The target is a lactonase, a seven-bladed beta-propeller from Methylobacterium.

Target sequence: MTTEIRIPGRTVNLDRLKPGTCYLAAGPAGPDLALVVIWEGRRGALLLNRRSGARGDLPVLSRLTSDVDVLELQGAVLVPSGAIGDIAFGRAEASPAALHLGDGRAYLCGRDGHGRLATFDVVSGVASAIDPADLPHARRWRVIVPEADGVVTVYESSGTD

Starting minibinder sequence: DDLVKYFKEASKGLSKEEAEELAEEEYQFIKEMAEEFGDRTEEEVEEIREEFRSIIAERFRNQ

Structure prediction before any mutation:
């Protein structure tokens, strides 16, 4: 008897992916999991499994300038992990790497190598002017992908900042 | 540059040794970004490192 677990997805050139799409690409310490975003009128990537800077507190934000094949994670969504009681409120409880929740939308923040900060609607991939510190947030969140016979969790945040 | 502003703010209240550690960690991050994504040239990365050192030197000149 053989059990096989596979991450659903297809090989696609990165320049064809729409904002709001998650993908896997080769990275220096293993696969990078990323969300395609629009930032300052240009395409970018929010690297969901990497943290920026000296404090290591925000997802890495980069520009998309490469013409490479990646694994598109069709139908991937970001969801809170754990129970409803794990949702934190208030600015004193703010966690930069958290999934921020407001008005039926979810947001993540990123920081690039130039020190610039941005907040993104994780469904559309579009940058938002919303202040995430004012939103309820989940410190633990995960990326799930639907399959014919269930869902696959491809990443879960640590929840420690 | 937003990175210099970030460093000035993030290093407030730190000891000299803590500020030097922060500068080194940030330098390694921007170096990695430059190598992996082409954000900056190697020369630009080293210039930022020197700016961090200058900020620390100025802040702690009288200590």
């Amino acid at each position: 008897m053989t059990t096989e677990i596979r991450i659903p997805g297809r090989t696609v050139n990165l320049d064809r992916l729409k904002p709001g799409t998650c993908y896997l690409a080769a990275g220096p310490a293993g696969p990078d999991l990323a969300l395609v975003v629009i930032w300052e009128g240009r395409r970018g990537a929010l690297l969901l499994n990497r943290r920026s800077g000296a404090r290591g507190d925000l997802p890495v934000l980069s520009r998309l300038t490469s013409d490479v094949d990646v694994l598109e994670l069709q139908g991937a969504v970001l969801v809170p992990s754990g129970a409803i009681g794990d949702i934190a409120f208030g600015r004193a409880e703010a966690s930069p790497a958290a999934l921020h929740l407001g008005d039926g939308r979810a947001y993540l923040c990123g920081r690039d190598g130039h020190g610039r900060l941005a907040t993104f609607d994780v469904v559309s991939g579009v940058a938002s002017a919303i202040d995430p510190a004012d939103l309820p947030h989940a410190r633990r969140w995960r990326v799930i992908v639907p399959e014919a016979d269930g869902v696959v969790t491809v990443y879960e945040s640590s929840g420690t900042d | 540059d937003d990175l210099v502003k970030y460093f000035k703010e993030a290093s407030k209240g730190l000891s000299k040794e803590e500020a030097e550690e922060l500068a080194e960690e940030e330098y390694q991050f921007i170096k990695e970004m430059a190598e992996e994504f082409g954000d900056r040239t190697e020369e630009e990365v080293e210039e930022i490192r020197e700016e961090f050192r200058s900020i620390i030197a100025e802040r702690f000149r009288n200590q």

Every structure and outcome here is a computer prediction, and none has been measured in a laboratory.

The binder's Phe29, on its second helix, rests against the target's Ser52, Gly53, Asp112 and Gly113. After changing Phe29 to Leu, does the binder attach better than before?

Prediction: No, it is expected to attach less well, so the starting design remains the incumbent. The mutant cannot be placed reliably on the target, perhaps because leucine covers this glycine-rich surface less fully than a flat ring does.

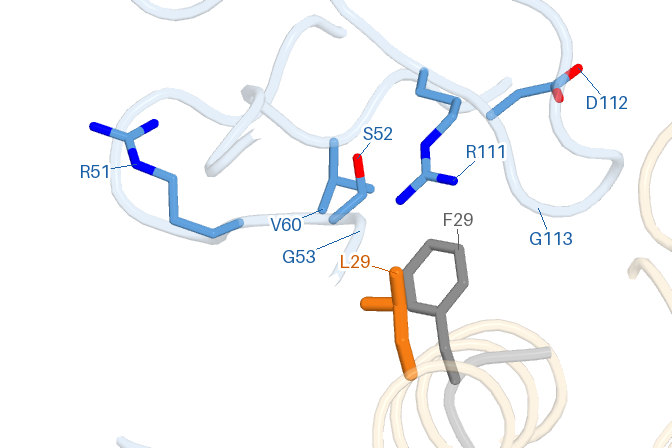
Phe29 to Leu, with the old side chain gray, the new one orange and target residues, including Ser52, Gly53 and Gly113, blue. Here and below, any dashes link polar atoms that lie close in one sampled model; some don't hold up in repeat predictions, and the text doesn't count them.

Further along that helix, Phe37 lies against target Ser62. Does Phe37 to Gln favour binding or disfavour it?

Prediction: It favours modelled binding, and the mutant becomes the incumbent. Gln37 hydrogen-bonds to the backbone of target Arg63, suggesting that an amide suits this strand better than a ring. Elsewhere, binder Glu32 gains a salt bridge to target Arg50, while binder Tyr6 and Asp39 gain hydrogen bonds to the target's Ala54 backbone and His114, respectively.

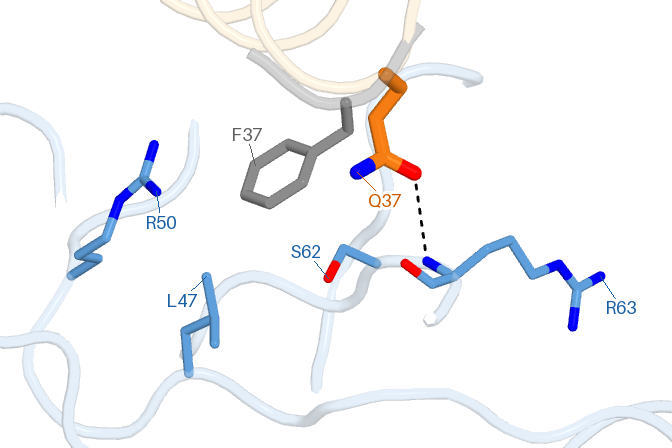
Phe37 to Gln, beside target Ser62 and Arg63.

Gln37 now holds the target's Arg63 backbone, and the binder's loop residue Arg40 hydrogen-bonds to target His114 and the Gly113 backbone. What is the likely effect of Gln37 to Leu with Arg40 to Phe?

Prediction: Likely a large loss in binding, and neither change is kept. No dependable complex emerges. Neither new side chain can form the old hydrogen bonds, though the two effects cannot be separated here.

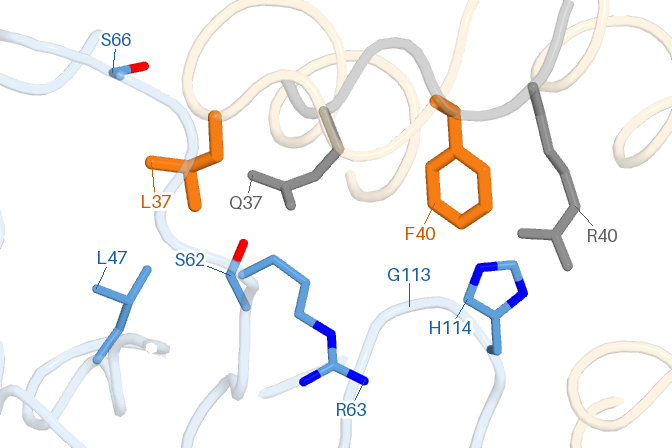
Gln37 to Leu and Arg40 to Phe, near target Ser62, Arg63 and His114.

The binder's loop residue Asp39 touches and hydrogen-bonds to target His114. In the computational model, does Asp39 to Asn tighten or loosen the complex?

Prediction: It loosens the modelled complex greatly, and Asp39 stays. The binder's placement becomes uncertain. Asparagine is nearly the same size but neutral, so the negative charge probably matters.

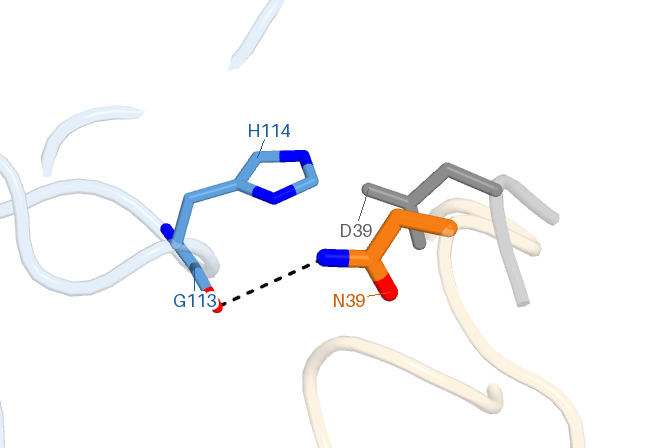
Asp39 to Asn, beside target Gly113 and His114.

Asp1, at the binder's tip, has no lasting contact with the target. Does the binder attach better after Asp1 to Lys?

Prediction: No, computed attachment is about as before, and the incumbent stands. Lys1 finds no steady partner either, which may explain the indifference, although binder Tyr6 loses its hydrogen bond to target Ala54.

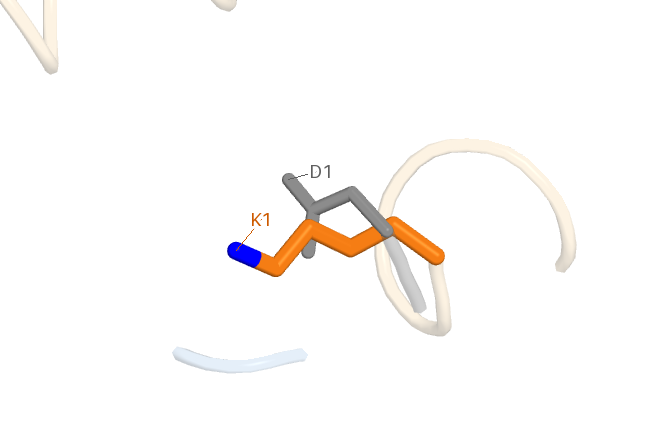
Asp1 to Lys, with no target residue near enough to draw.

Binder Leu3 and Arg40 both lean on target His114, and Arg40 also hydrogen-bonds to that loop. Does Leu3 to Phe with Arg40 to Ile favour binding or disfavour it?

Prediction: The pair strongly disfavours predicted binding and is dropped. No convincing bound arrangement appears. Extra bulk at position 3 or a poor fit of branched isoleucine at position 40 could be responsible.

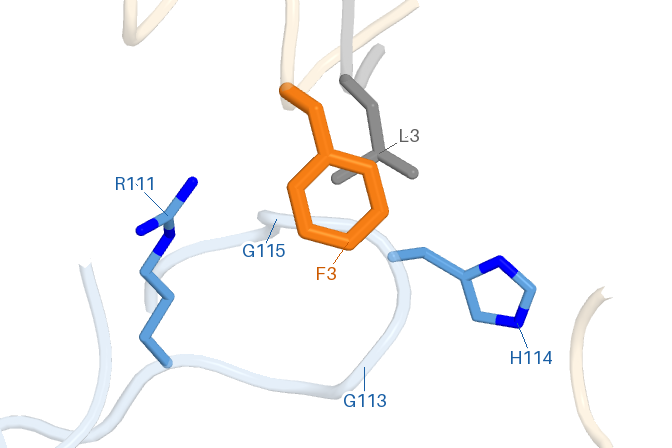
Leu3 to Phe, near target Arg111, His114 and Gly115.

Binder Asp2 only grazes target His114 and Arg116, while Leu3 and Arg40 sit against that histidine. What is the likely effect of combining Asp2 to Tyr, Leu3 to Asn and Arg40 to Phe?

Prediction: Likely a gain in binding, and all three changes enter the incumbent. Tyr2 lies against target Gly115 and Arg116, Asn3 hydrogen-bonds to target Arg111 and the Gly113 backbone, and Phe40 rests on target His114. Binder Asp39 trades its hydrogen bond for a salt bridge to target Arg63. No single change earns the credit, but position 40 evidently can do without arginine.

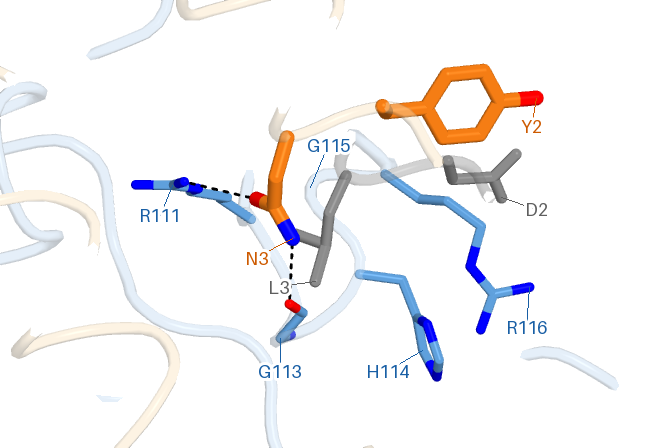
Asp2 to Tyr and Leu3 to Asn, near target Arg111, His114 and Arg116.

In this incumbent, Asp1 just brushes target His114. Does Asp1 to Lys tighten or loosen the modelled complex?

Prediction: It loosens the modelled complex greatly, and is set aside. Lys1 has no steady partner. Binder Asn3 loses its hydrogen bond to target Arg111 but gains a backbone bond with target His114. These shifts do not readily explain so large a loss.

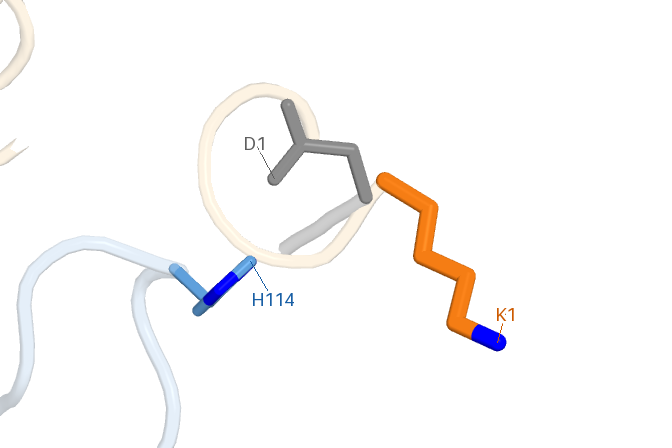
Asp1 to Lys, near target His114.

Binder Asp39 pairs with target Arg63 and touches His114, whereas Glu51, on the binder's third helix, makes no regular contact. Does the binder attach better after Asp39 to Asn with Glu51 to Lys?

Prediction: No, it is expected to attach far less well, and the incumbent stays. The mutant has no trustworthy placement. Losing the charge at position 39 is a plausible cause, given the earlier single change, but Lys51 may contribute.

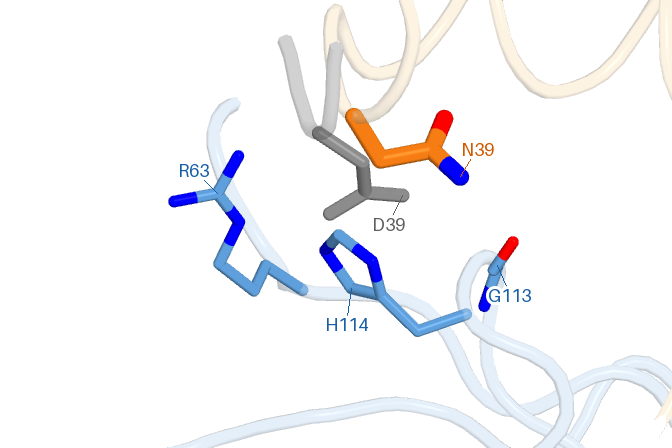
Asp39 to Asn, near target Arg63, Gly113 and His114.

Lys8, on the binder's first helix, has no consistent target partner. Does Lys8 to Glu favour binding or disfavour it?

Prediction: It disfavours computed binding, so Lys8 is retained. Glu8 has no partner either, while binder Tyr6 shifts from target Arg55 to Asp57 and Arg111. The contacts offer no clear reason for the loss.

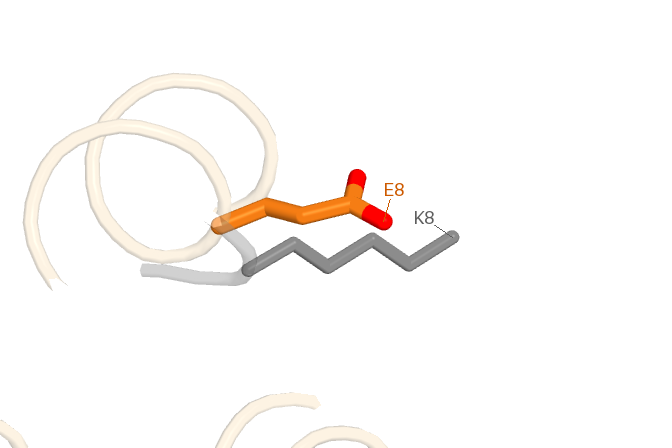
Lys8 to Glu, with no target residue within drawing distance.

Binder Asp1 skims target His114, and Leu22, on the second helix, presses on target Ala54. What is the likely effect of Asp1 to Lys with Leu22 to Ala?

Prediction: Likely a gain in binding, and this mutant becomes the incumbent. Lys1 and Ala22 only graze those same partners. Binder Tyr2 moves onto target His114, and Asn3 bonds to the backbone of target His114 and Gly115. Since Lys1 alone hurts the same incumbent, Ala22 makes the difference here, perhaps by letting the binder settle differently. Its effect without Lys1 is untested.

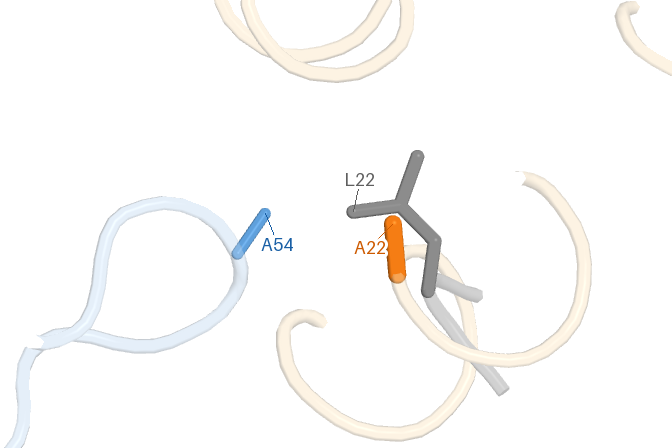
Leu22 to Ala, beside target Ala54.

Binder Asp39 still forms a salt bridge with target Arg63 and touches His114. In the model, does Asp39 to Asn tighten or loosen this complex?

Prediction: It loosens the modelled complex greatly, and Asp39 is kept. Asn39 still touches target His114 but loses the salt bridge, which again points to charge rather than shape.

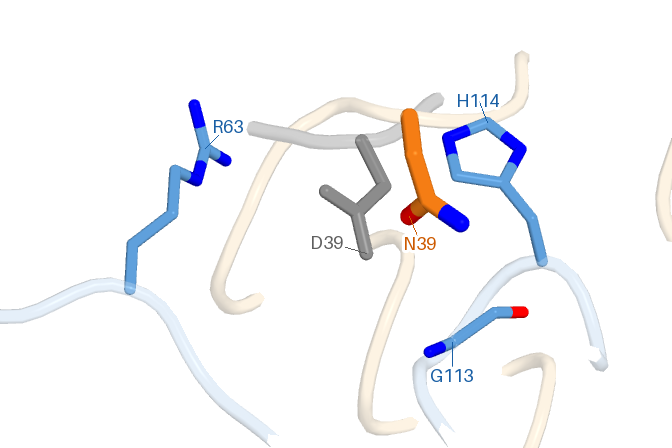
Asp39 to Asn, with target Arg63, Gly113 and His114.

Binder Asn3 bonds to the target backbone at His114 and Gly115. Binder Phe29 covers target Ser52, Gly53, Val60 and Arg111, and Gln37 holds the target's Arg63 backbone. Does the binder attach better after Asn3 to Val, Phe29 to Ser and Gln37 to Ser?

Prediction: No, predicted attachment is far weaker, and the changes are discarded. No reliable complex is found. Valine lacks a polar side chain and both serines are much shorter than what they replace, so several anchors may fail together.

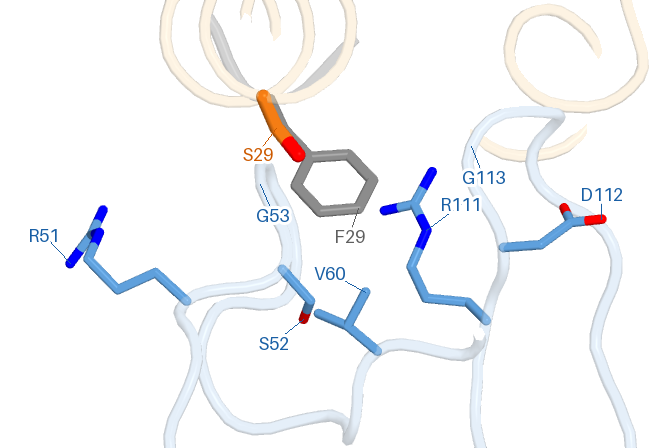
Phe29 to Ser, overlaid on the incumbent's pose near target Ser52, Gly53, Val60 and Arg111.

Binder Asn3 and Phe29 keep those contacts, and Asp39 pairs with target Arg63. Do Asn3 to Gln, Phe29 to Arg and Asp39 to Arg together favour binding or disfavour it?

Prediction: They strongly disfavour modelled binding, and the incumbent stands. The mutant's position on the target is unresolved. The new arginines may be repelled by target Arg111 and Arg63, though no change is isolated.

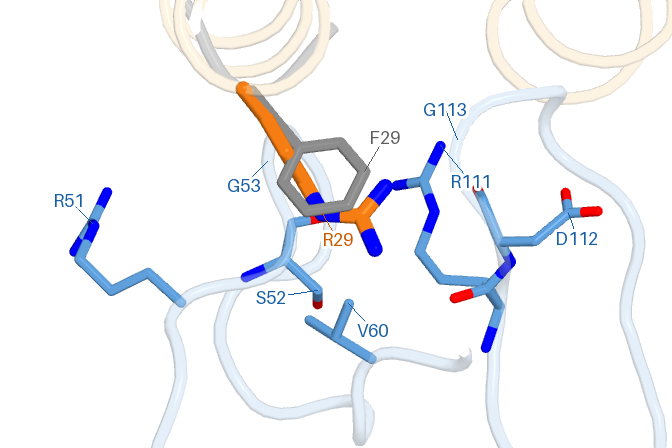
Phe29 to Arg, overlaid on the incumbent's pose near target Ser52, Val60 and Arg111.

Binder Asp39 and Phe40 both touch target His114, with Asp39 also bridging to target Arg63. What is the likely effect of Asp39 to Tyr with Phe40 to His?

Prediction: Likely a large loss in binding, so neither is adopted. Tyr39 spreads over target Arg63, Asp112, Gly113 and His114, while His40 scarcely reaches the target. The broader contact apparently cannot make up for the lost salt bridge and phenyl ring together.

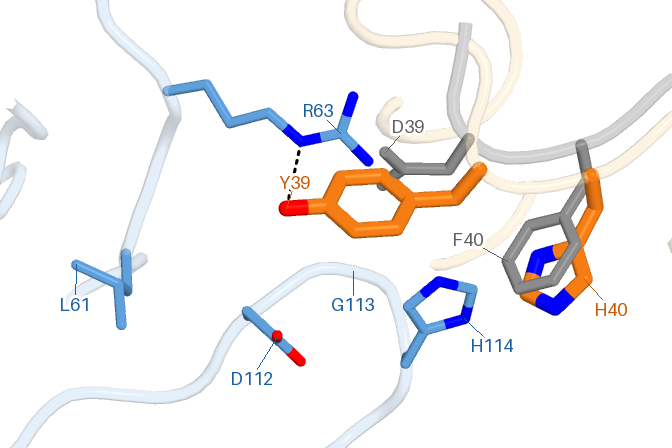
Asp39 to Tyr and Phe40 to His, near target Arg63, Asp112 and His114.

Tyr6, on the binder's first helix, hydrogen-bonds to target Arg111 and nestles against it, Gly115 and Leu117. Does Tyr6 to Asp tighten or loosen the modelled complex?

Prediction: It loosens the modelled complex, and Tyr6 stays. Asp6 forms salt bridges with target Arg55 and Arg111 but no longer reaches Leu117. The ring's packing seems worth more than these charge pairs, which must compete with water.

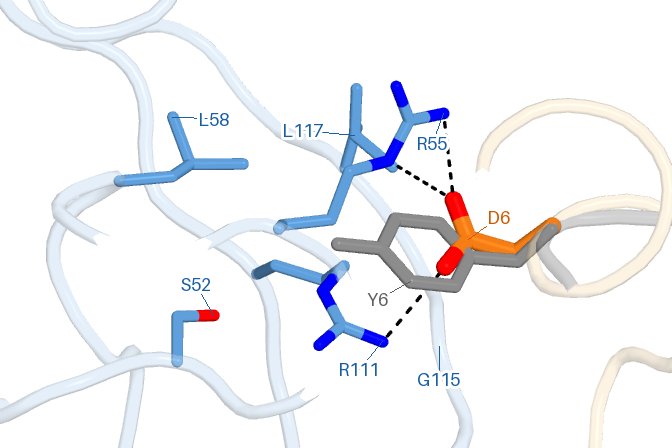
Tyr6 to Asp, among target Arg55, Arg111, Gly115 and Leu117.

Binder Lys1 grazes target His114. Glu26, on the second helix, hydrogen-bonds to the target's Ala54 backbone and forms a salt bridge with its Arg111. Does the binder attach better after Lys1 to Thr with Glu26 to Asn?

Prediction: No, it is expected to attach far less well, and both changes are dropped. The model finds no firm placement. Shorter, neutral asparagine probably cannot link both target partners, but position 1 has mattered before and may share the blame.

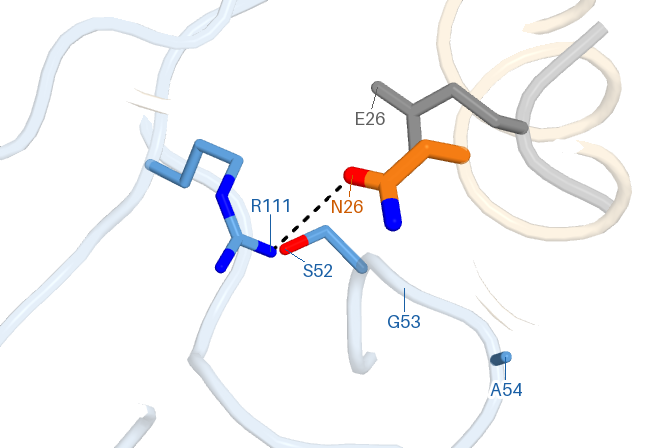
Glu26 to Asn, near target Gly53, Ala54 and Arg111.

The best design overall carries Asp1 to Lys, Asp2 to Tyr, Leu3 to Asn, Leu22 to Ala, Phe37 to Gln and Arg40 to Phe. It is predicted to bind far better than the start, with a confidently modelled interface.

Final sequence: KYNVKYFKEASKGLSKEEAEEAAEEEYQFIKEMAEEQGDFTEEEVEEIREEFRSIIAERFRNQ

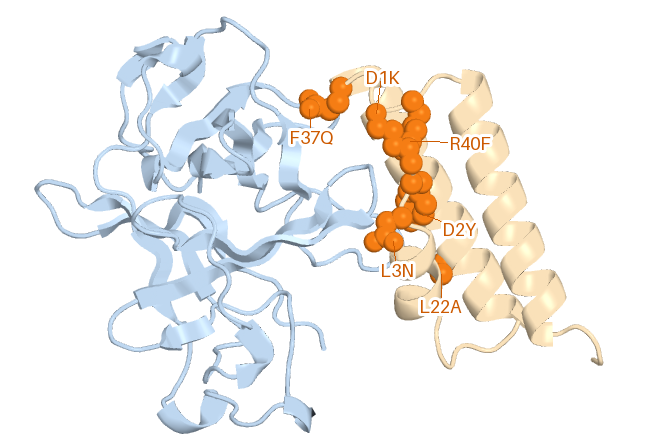
The final complex, with the target pale blue, the binder pale orange and side chains that differ from the start as orange spheres.

Against this arginine-rich site, the predictions favour precisely placed acids. The clearest is binder Asp39, facing target Arg63. Binder Glu26 meets target Arg111, and binder Glu32 and Glu36 meet target Arg50, though none of these three is tested alone. The predictions also favour aromatic rings at binder positions 6 and 29, and glutamine at 37 to reach the target's strand backbone. Binder Tyr2, Asn3 and Phe40 are supported as a group around target His114, and a small Ala22 is supported alongside Lys1.

The changes to avoid, by these predictions, are removing the charge at position 39, giving up the ring at 6 or 29, and casually reversing charges at positions such as 1 and 8, which can matter despite making little or no contact.